The target is an Rrf2 family transcriptional regulator from Pseudobdellovibrionaceae, possibly just one domain of the protein. The binder, a nanobody, sits on a site formed by several helices, nearby loops and the N-terminal segment.

Target sequence: MNKLNKKVEYALMALKHFSEGDDTTVSAKDIAEATHSPAEVTARVLQTLSSHGILKAEYGLHGGYRLAKDLSKVSVYELMNIVDGSTDLAKCLSDKECDLLKNCTIVTPVENLNKKVQDFYKSISIEEVFNV

Starting nanobody: QVQLVETGGGLVQPGGSLRLSCAASGFTSGLSLMGWARQVPGKGLEWVSYITSRGYADYQDSVKGRFTISRDNAKSTVYLQMNSLKPEDTAVYYCATLEVDLFRGWEEFSWGQGTQVTVSS

Every structure and outcome here is a prediction, with no experimental affinity data behind it. Residues are numbered sequentially along each chain, not by an antibody scheme. Each mutant is made from the best design so far, called the template, and compared with it.

## Mutant 1

In the binder's CDR3, Phe103 packs against target Leu12, Lys16, Val129 and Phe130. Glu107 pairs backbones with target Asn2, touches Leu4 and hydrogen-bonds to Tyr121. What do Phe103Tyr and Glu107Arg do together?

Result: The pair is strongly disfavored by the calculation and yields no reliable pose, so the template stays. A hydroxyl may suit the largely nonpolar patch poorly, or arginine may be too long for position 107; the effects cannot be separated.

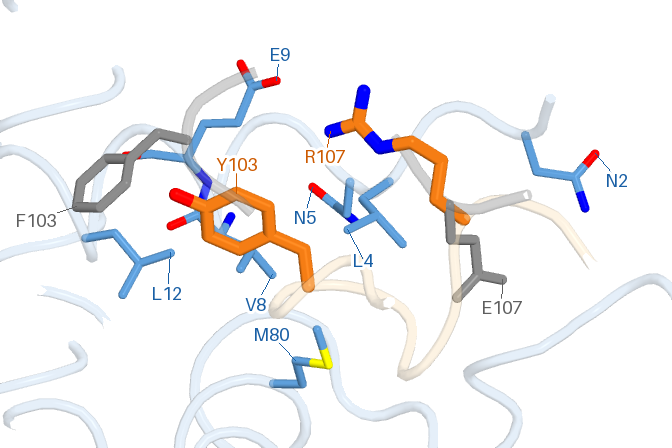
Phe103Tyr and Glu107Arg laid onto the template's pose near target Asn2, Leu4, Glu9 and Leu12, with old side chains gray, new ones orange and target residues blue. Here and below, any dashes link polar atoms that lie close in one sampled model; some don't hold up in repeat predictions, and the text doesn't count them.

## Mutant 2

Leu33, in CDR1, rests on target Phe120. How does Leu33Val fare?

Result: The calculation heavily disfavors it and cannot place the binder with confidence. Valine is also hydrophobic, but it is shorter and may fail to reach the ring. Leu33 stays.

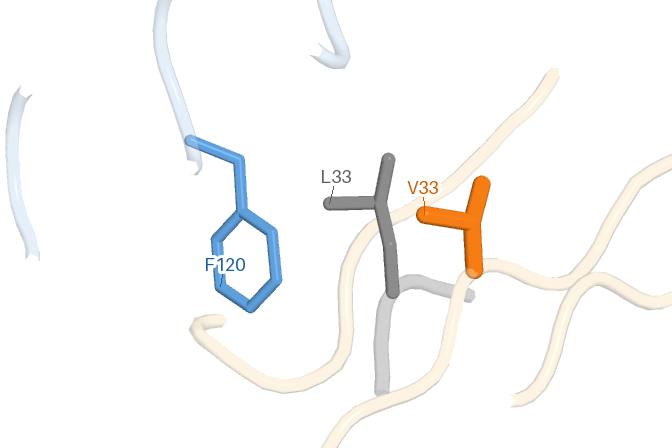
Leu33Val beside target Phe120.

## Mutant 3

Binder Glu107 contacts target Asn2, Leu4 and Tyr121. What happens when Glu107Gln removes its charge but keeps its length?

Result: This mutant is favored and becomes the template. Gln107 keeps those contacts and adds a hydrogen bond to the backbone of target Leu89. An amide can donate a hydrogen bond where a carboxylate only accepts, which probably explains the gain.

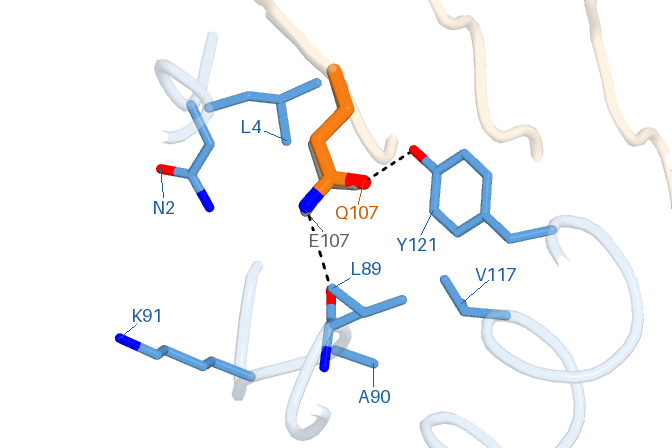
Glu107Gln among target Asn2, Leu4, Leu89 and Tyr121.

## Mutant 4

Tyr50 in CDR2 lies against target Lys116, and Leu98 in CDR3 against target Val117 and Phe120. What follows from Tyr50Phe with Leu98Ala?

Result: The combination is strongly disfavored, leaving no trustworthy pose, and is dropped. Alanine probably leaves a hydrophobic gap, and phenylalanine offers the lysine no polar group. Either change could be responsible.

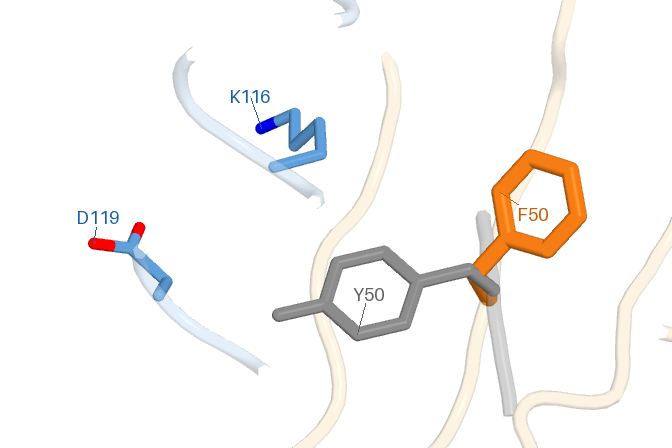
Tyr50Phe near target Lys116 and Asp119.

## Mutant 5

Leu31, in CDR1, touches the target's C-terminal Val132. What is the effect of Leu31Lys?

Result: Lysine is sharply disfavored, and the binder's placement becomes uncertain. The likely cost is putting a charged, flexible side chain where leucine made a nonpolar contact. The template is unchanged.

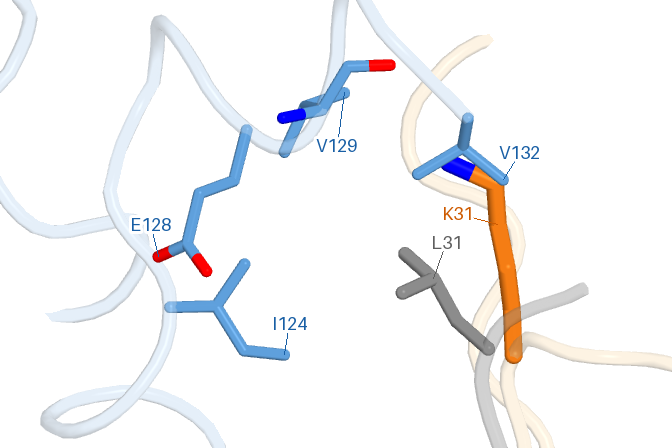
Leu31Lys laid onto the template's pose near target Ile124, Glu128, Val129 and Val132.

## Mutant 6

Ser53, in CDR2, has no consistent contact with the target. How does Ser53Asn compare?

Result: The calculation favors it, and Asn53 joins the template. The new side chain only grazes target Phe120, so the contacts do not really explain the improvement.

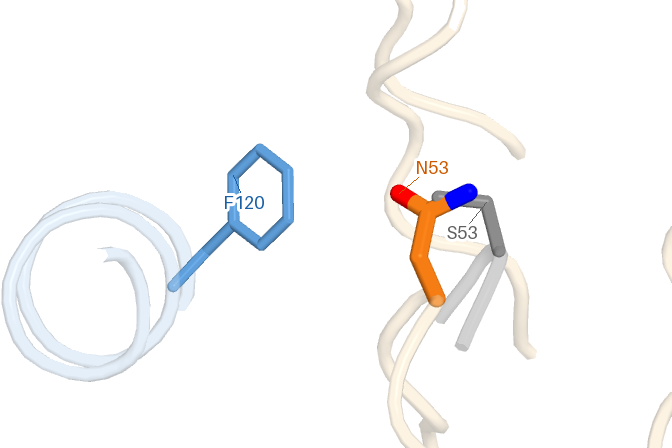
Ser53Asn near target Phe120.

## Mutant 7

Gly105, in CDR3, forms a backbone-to-backbone hydrogen bond with target Leu4. What comes of giving it a side chain with Gly105Ser?

Result: Serine is favored and carried forward. The backbone bond survives, while Ser105 also packs against target Leu4 and hydrogen-bonds to Glu9. A small hydroxyl side chain seems to fit here, reaching the acid without disturbing the backbone pairing.

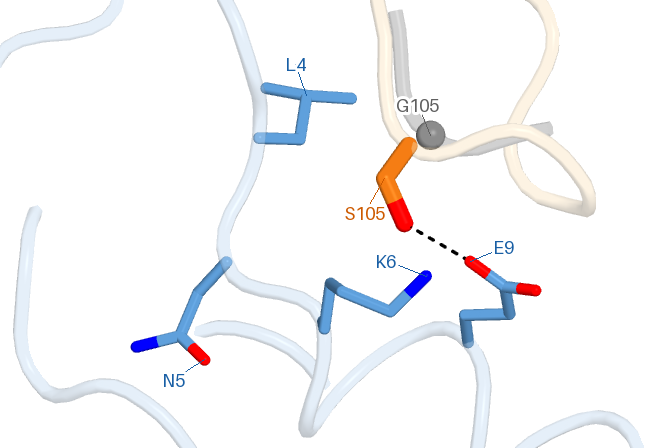
Gly105Ser beside target Leu4, Lys6 and Glu9.

## Mutant 8

Val100, in CDR3, sits against target Tyr121. Where does Val100Asn leave the design?

Result: It is heavily disfavored, with no dependable pose, and Val100 remains. Asparagine is similar in size but polar, and probably loses water at this aromatic contact without gaining a hydrogen bond in return.

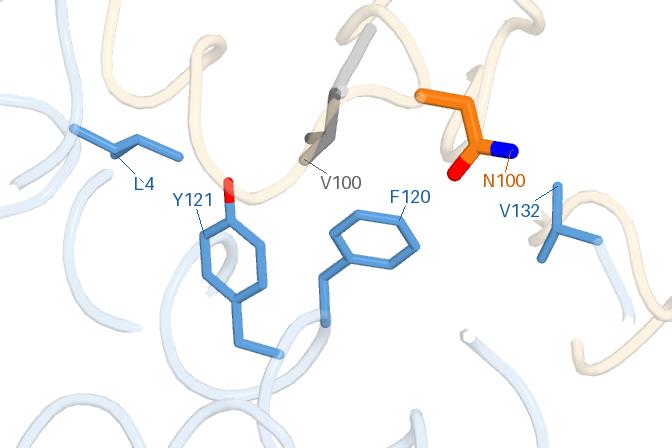
Val100Asn laid onto the template's pose near target Leu4, Phe120 and Tyr121.

## Mutant 9

Binder Leu98 covers target Val117 and Phe120, while Leu102, also in CDR3, meets target Leu12, Val76 and Val129. What do Leu98Gln and Leu102Gly do together?

Result: The calculation strongly disfavors the pair and finds no convincing pose. One replacement makes a nonpolar contact polar and the other removes a side chain, so lost hydrophobic packing is plausible at either position. Both leucines are kept.

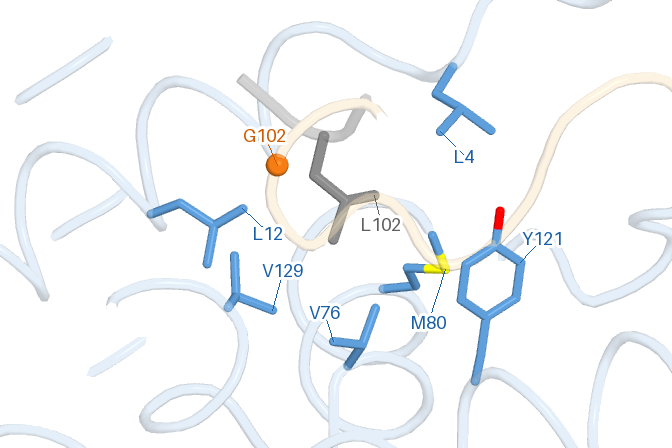
Leu102Gly laid onto the template's pose near target Leu12, Val76 and Val129.

## Mutant 10

Arg54, in CDR2, packs against target Glu128 and forms a salt bridge with it. How does Arg54Lys fare?

Result: The calculation has no clear preference, so Arg54 stays. Lysine keeps both the packing and the salt bridge, suggesting that either positive side chain serves. Elsewhere, binder Phe109 loses contact with target Val117.

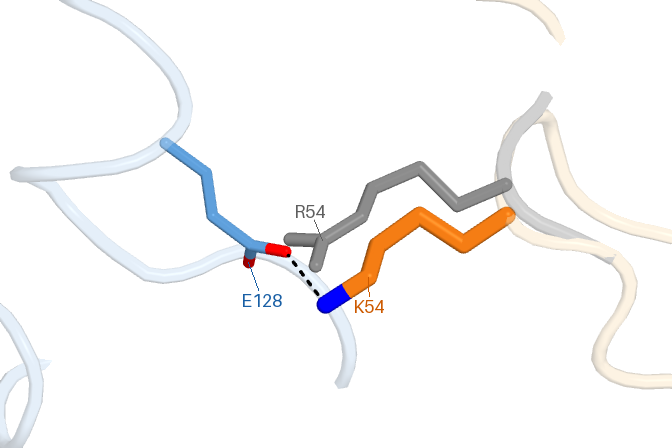
Arg54Lys beside target Glu128.

## Mutant 11

Binder Tyr50 leans on target Lys116, and Glu108 in CDR3 on target Met1. What is the outcome of Tyr50Asp with Glu108Arg?

Result: The pair is favored, and both replacements enter the template. Asp50 keeps the packing and adds a salt bridge to target Lys116, which now also pairs with binder Asp58. Arg108 still touches target Met1, while binder Phe109 loses target Val117. Charge pairing around the lysine is a plausible reason, but neither replacement is tested alone.

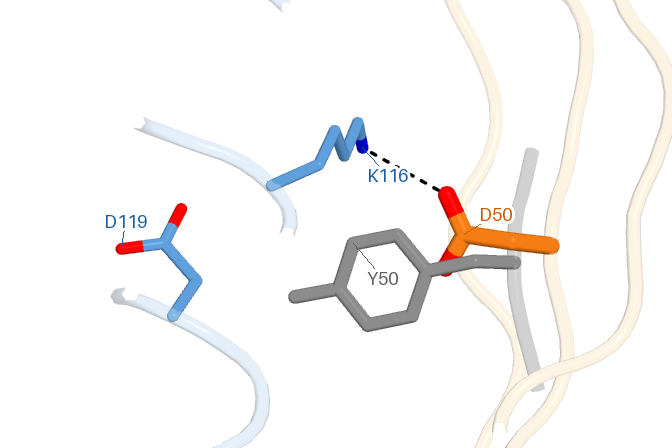
Tyr50Asp near target Lys116 and Asp119.

## Mutant 12

Binder Leu102 nestles among target Leu12, Val76 and Val129. What does Leu102Phe change?

Result: It is neither favored nor disfavored, and the template keeps leucine. The ring retains those contacts and also reaches target Leu4 and Tyr121. The pocket apparently has room for it, but extra contacts do not guarantee better predicted binding.

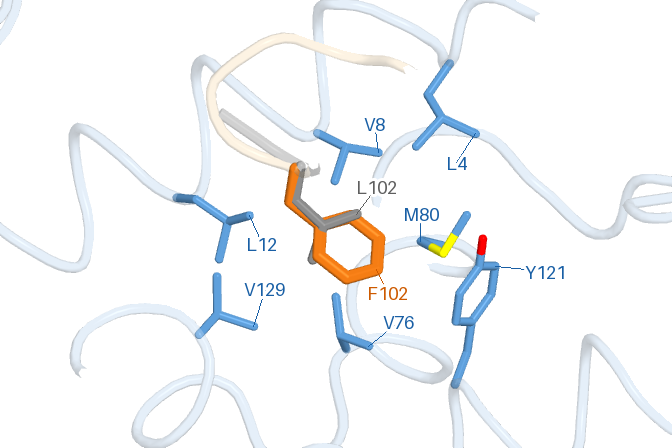
Leu102Phe among target Leu4, Leu12, Val76, Tyr121 and Val129.

## Mutant 13

Binder Asp50 packs against target Lys116 and forms a salt bridge with it. How does the longer acid of Asp50Glu compare?

Result: The two come out about level, so Asp50 stays. Glu50 preserves both interactions, suggesting that either acid suits the lysine. The salt bridge from binder Asp58 disappears, as do the contacts of binder Leu45 with target Pro109 and binder Ser105 with target Lys6, at no evident net cost.

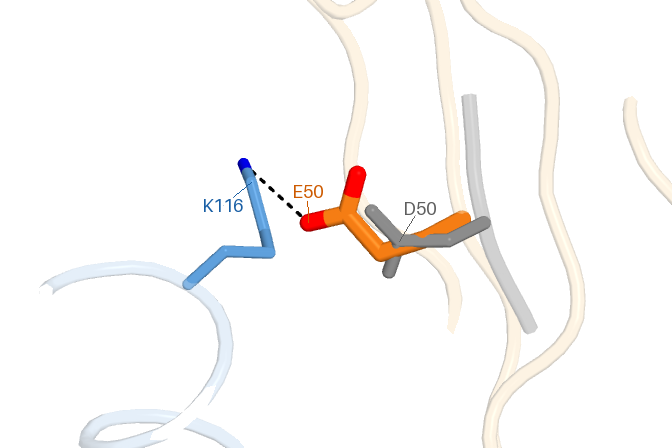
Asp50Glu beside target Lys116.

## Mutant 14

Binder Leu33 contacts target Phe120, and binder Leu102 contacts target Leu12, Val76 and Val129. What happens with Leu33Phe and Leu102Ile?

Result: This mutant is strongly disfavored and set aside. Phe33 still meets target Phe120, which binder Val100 now touches too, but Ile102 misses target Val129. Binder Leu45 and Ser105 lose target Pro109 and Lys6, respectively. Both replacements are hydrophobic, so shape is the likely problem, though it is unclear at which position.

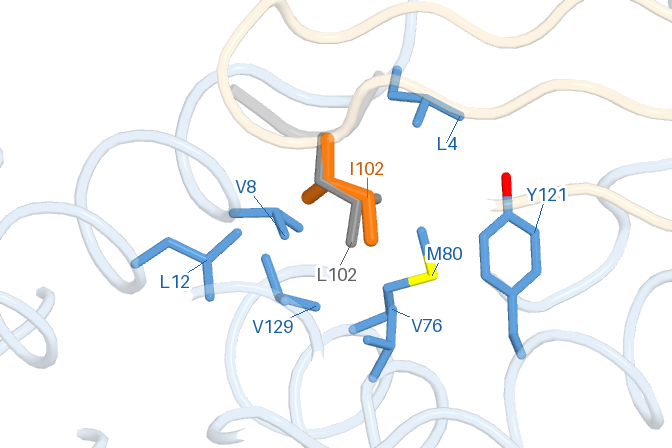
Leu102Ile among target Leu12, Val76 and Val129.

## Mutant 15

Gly30, in CDR1, just brushes target Val132. What is the effect of Gly30Thr?

Result: The calculation disfavors it, and glycine is retained. Thr30 makes no lasting target contact, and its neighbor Leu31 loses target Ile124 and Val132. Binder Ser32 gains target Phe120, while binder Leu45 loses target Pro109. Threonine may restrict a loop shape that glycine allows, drawing Leu31 away.

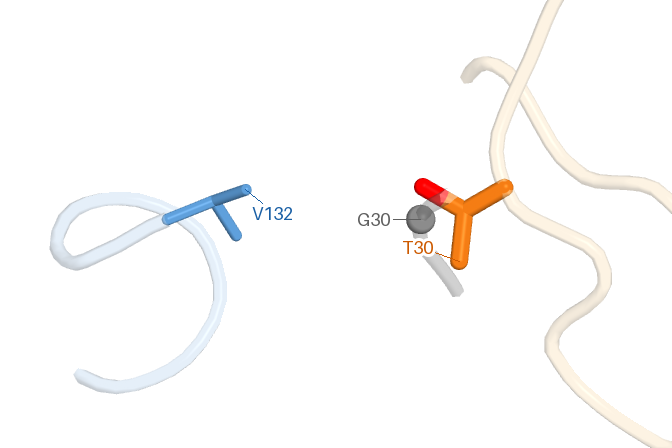
Gly30Thr near target Val132.

## What the target wants

The best design overall is mutant 11, which carries Tyr50Asp, Ser53Asn, Gly105Ser, Glu107Gln and Glu108Arg. It is strongly favored over the starting nanobody, and its interface is predicted with confidence.

Final nanobody: QVQLVETGGGLVQPGGSLRLSCAASGFTSGLSLMGWARQVPGKGLEWVSDITNRGYADYQDSVKGRFTISRDNAKSTVYLQMNSLKPEDTAVYYCATLEVDLFRSWQRFSWGQGTQVTVSS

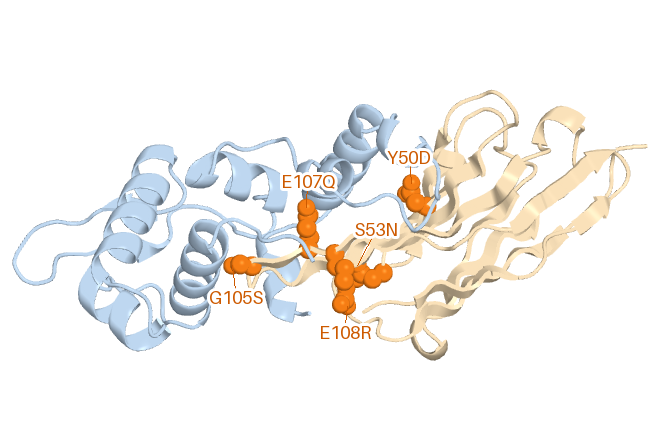
The whole final complex, with the target pale blue, the binder pale orange and side chains that differ from the start as orange spheres.

The predictions favor a hydrophobic center with well-fitted side chains. Binder Leu31 meets target Ile124 and Val132, binder Leu33 and Leu98 cover target Phe120, and binder Val100 rests on target Tyr121. Binder Leu102 and Phe103 share the patch around target Leu12 and Val129, where position 102 also accepts phenylalanine. The evidence is most direct for positions 31, 33 and 100, since the disfavored replacements at 98, 102 and 103 all come in pairs. Framework Leu45, Trp47 and Trp111, along with Trp106 and Phe109 of CDR3, add packing that goes untested.

Around this center, the calculation favors matched polar groups. Binder Ser105 and Gln107 pair backbones with the target's N-terminal segment, and reach target Glu9, Leu89 and Tyr121 through further hydrogen bonds. Either acid at binder position 50 suits target Lys116, and arginine or lysine at 54 suits target Glu128. Asn53 is also favored, for unclear reasons.

The predictions argue against shortening Leu33, putting charged or polar side chains in place of Leu31 or Val100, and replacing Gly30 with threonine.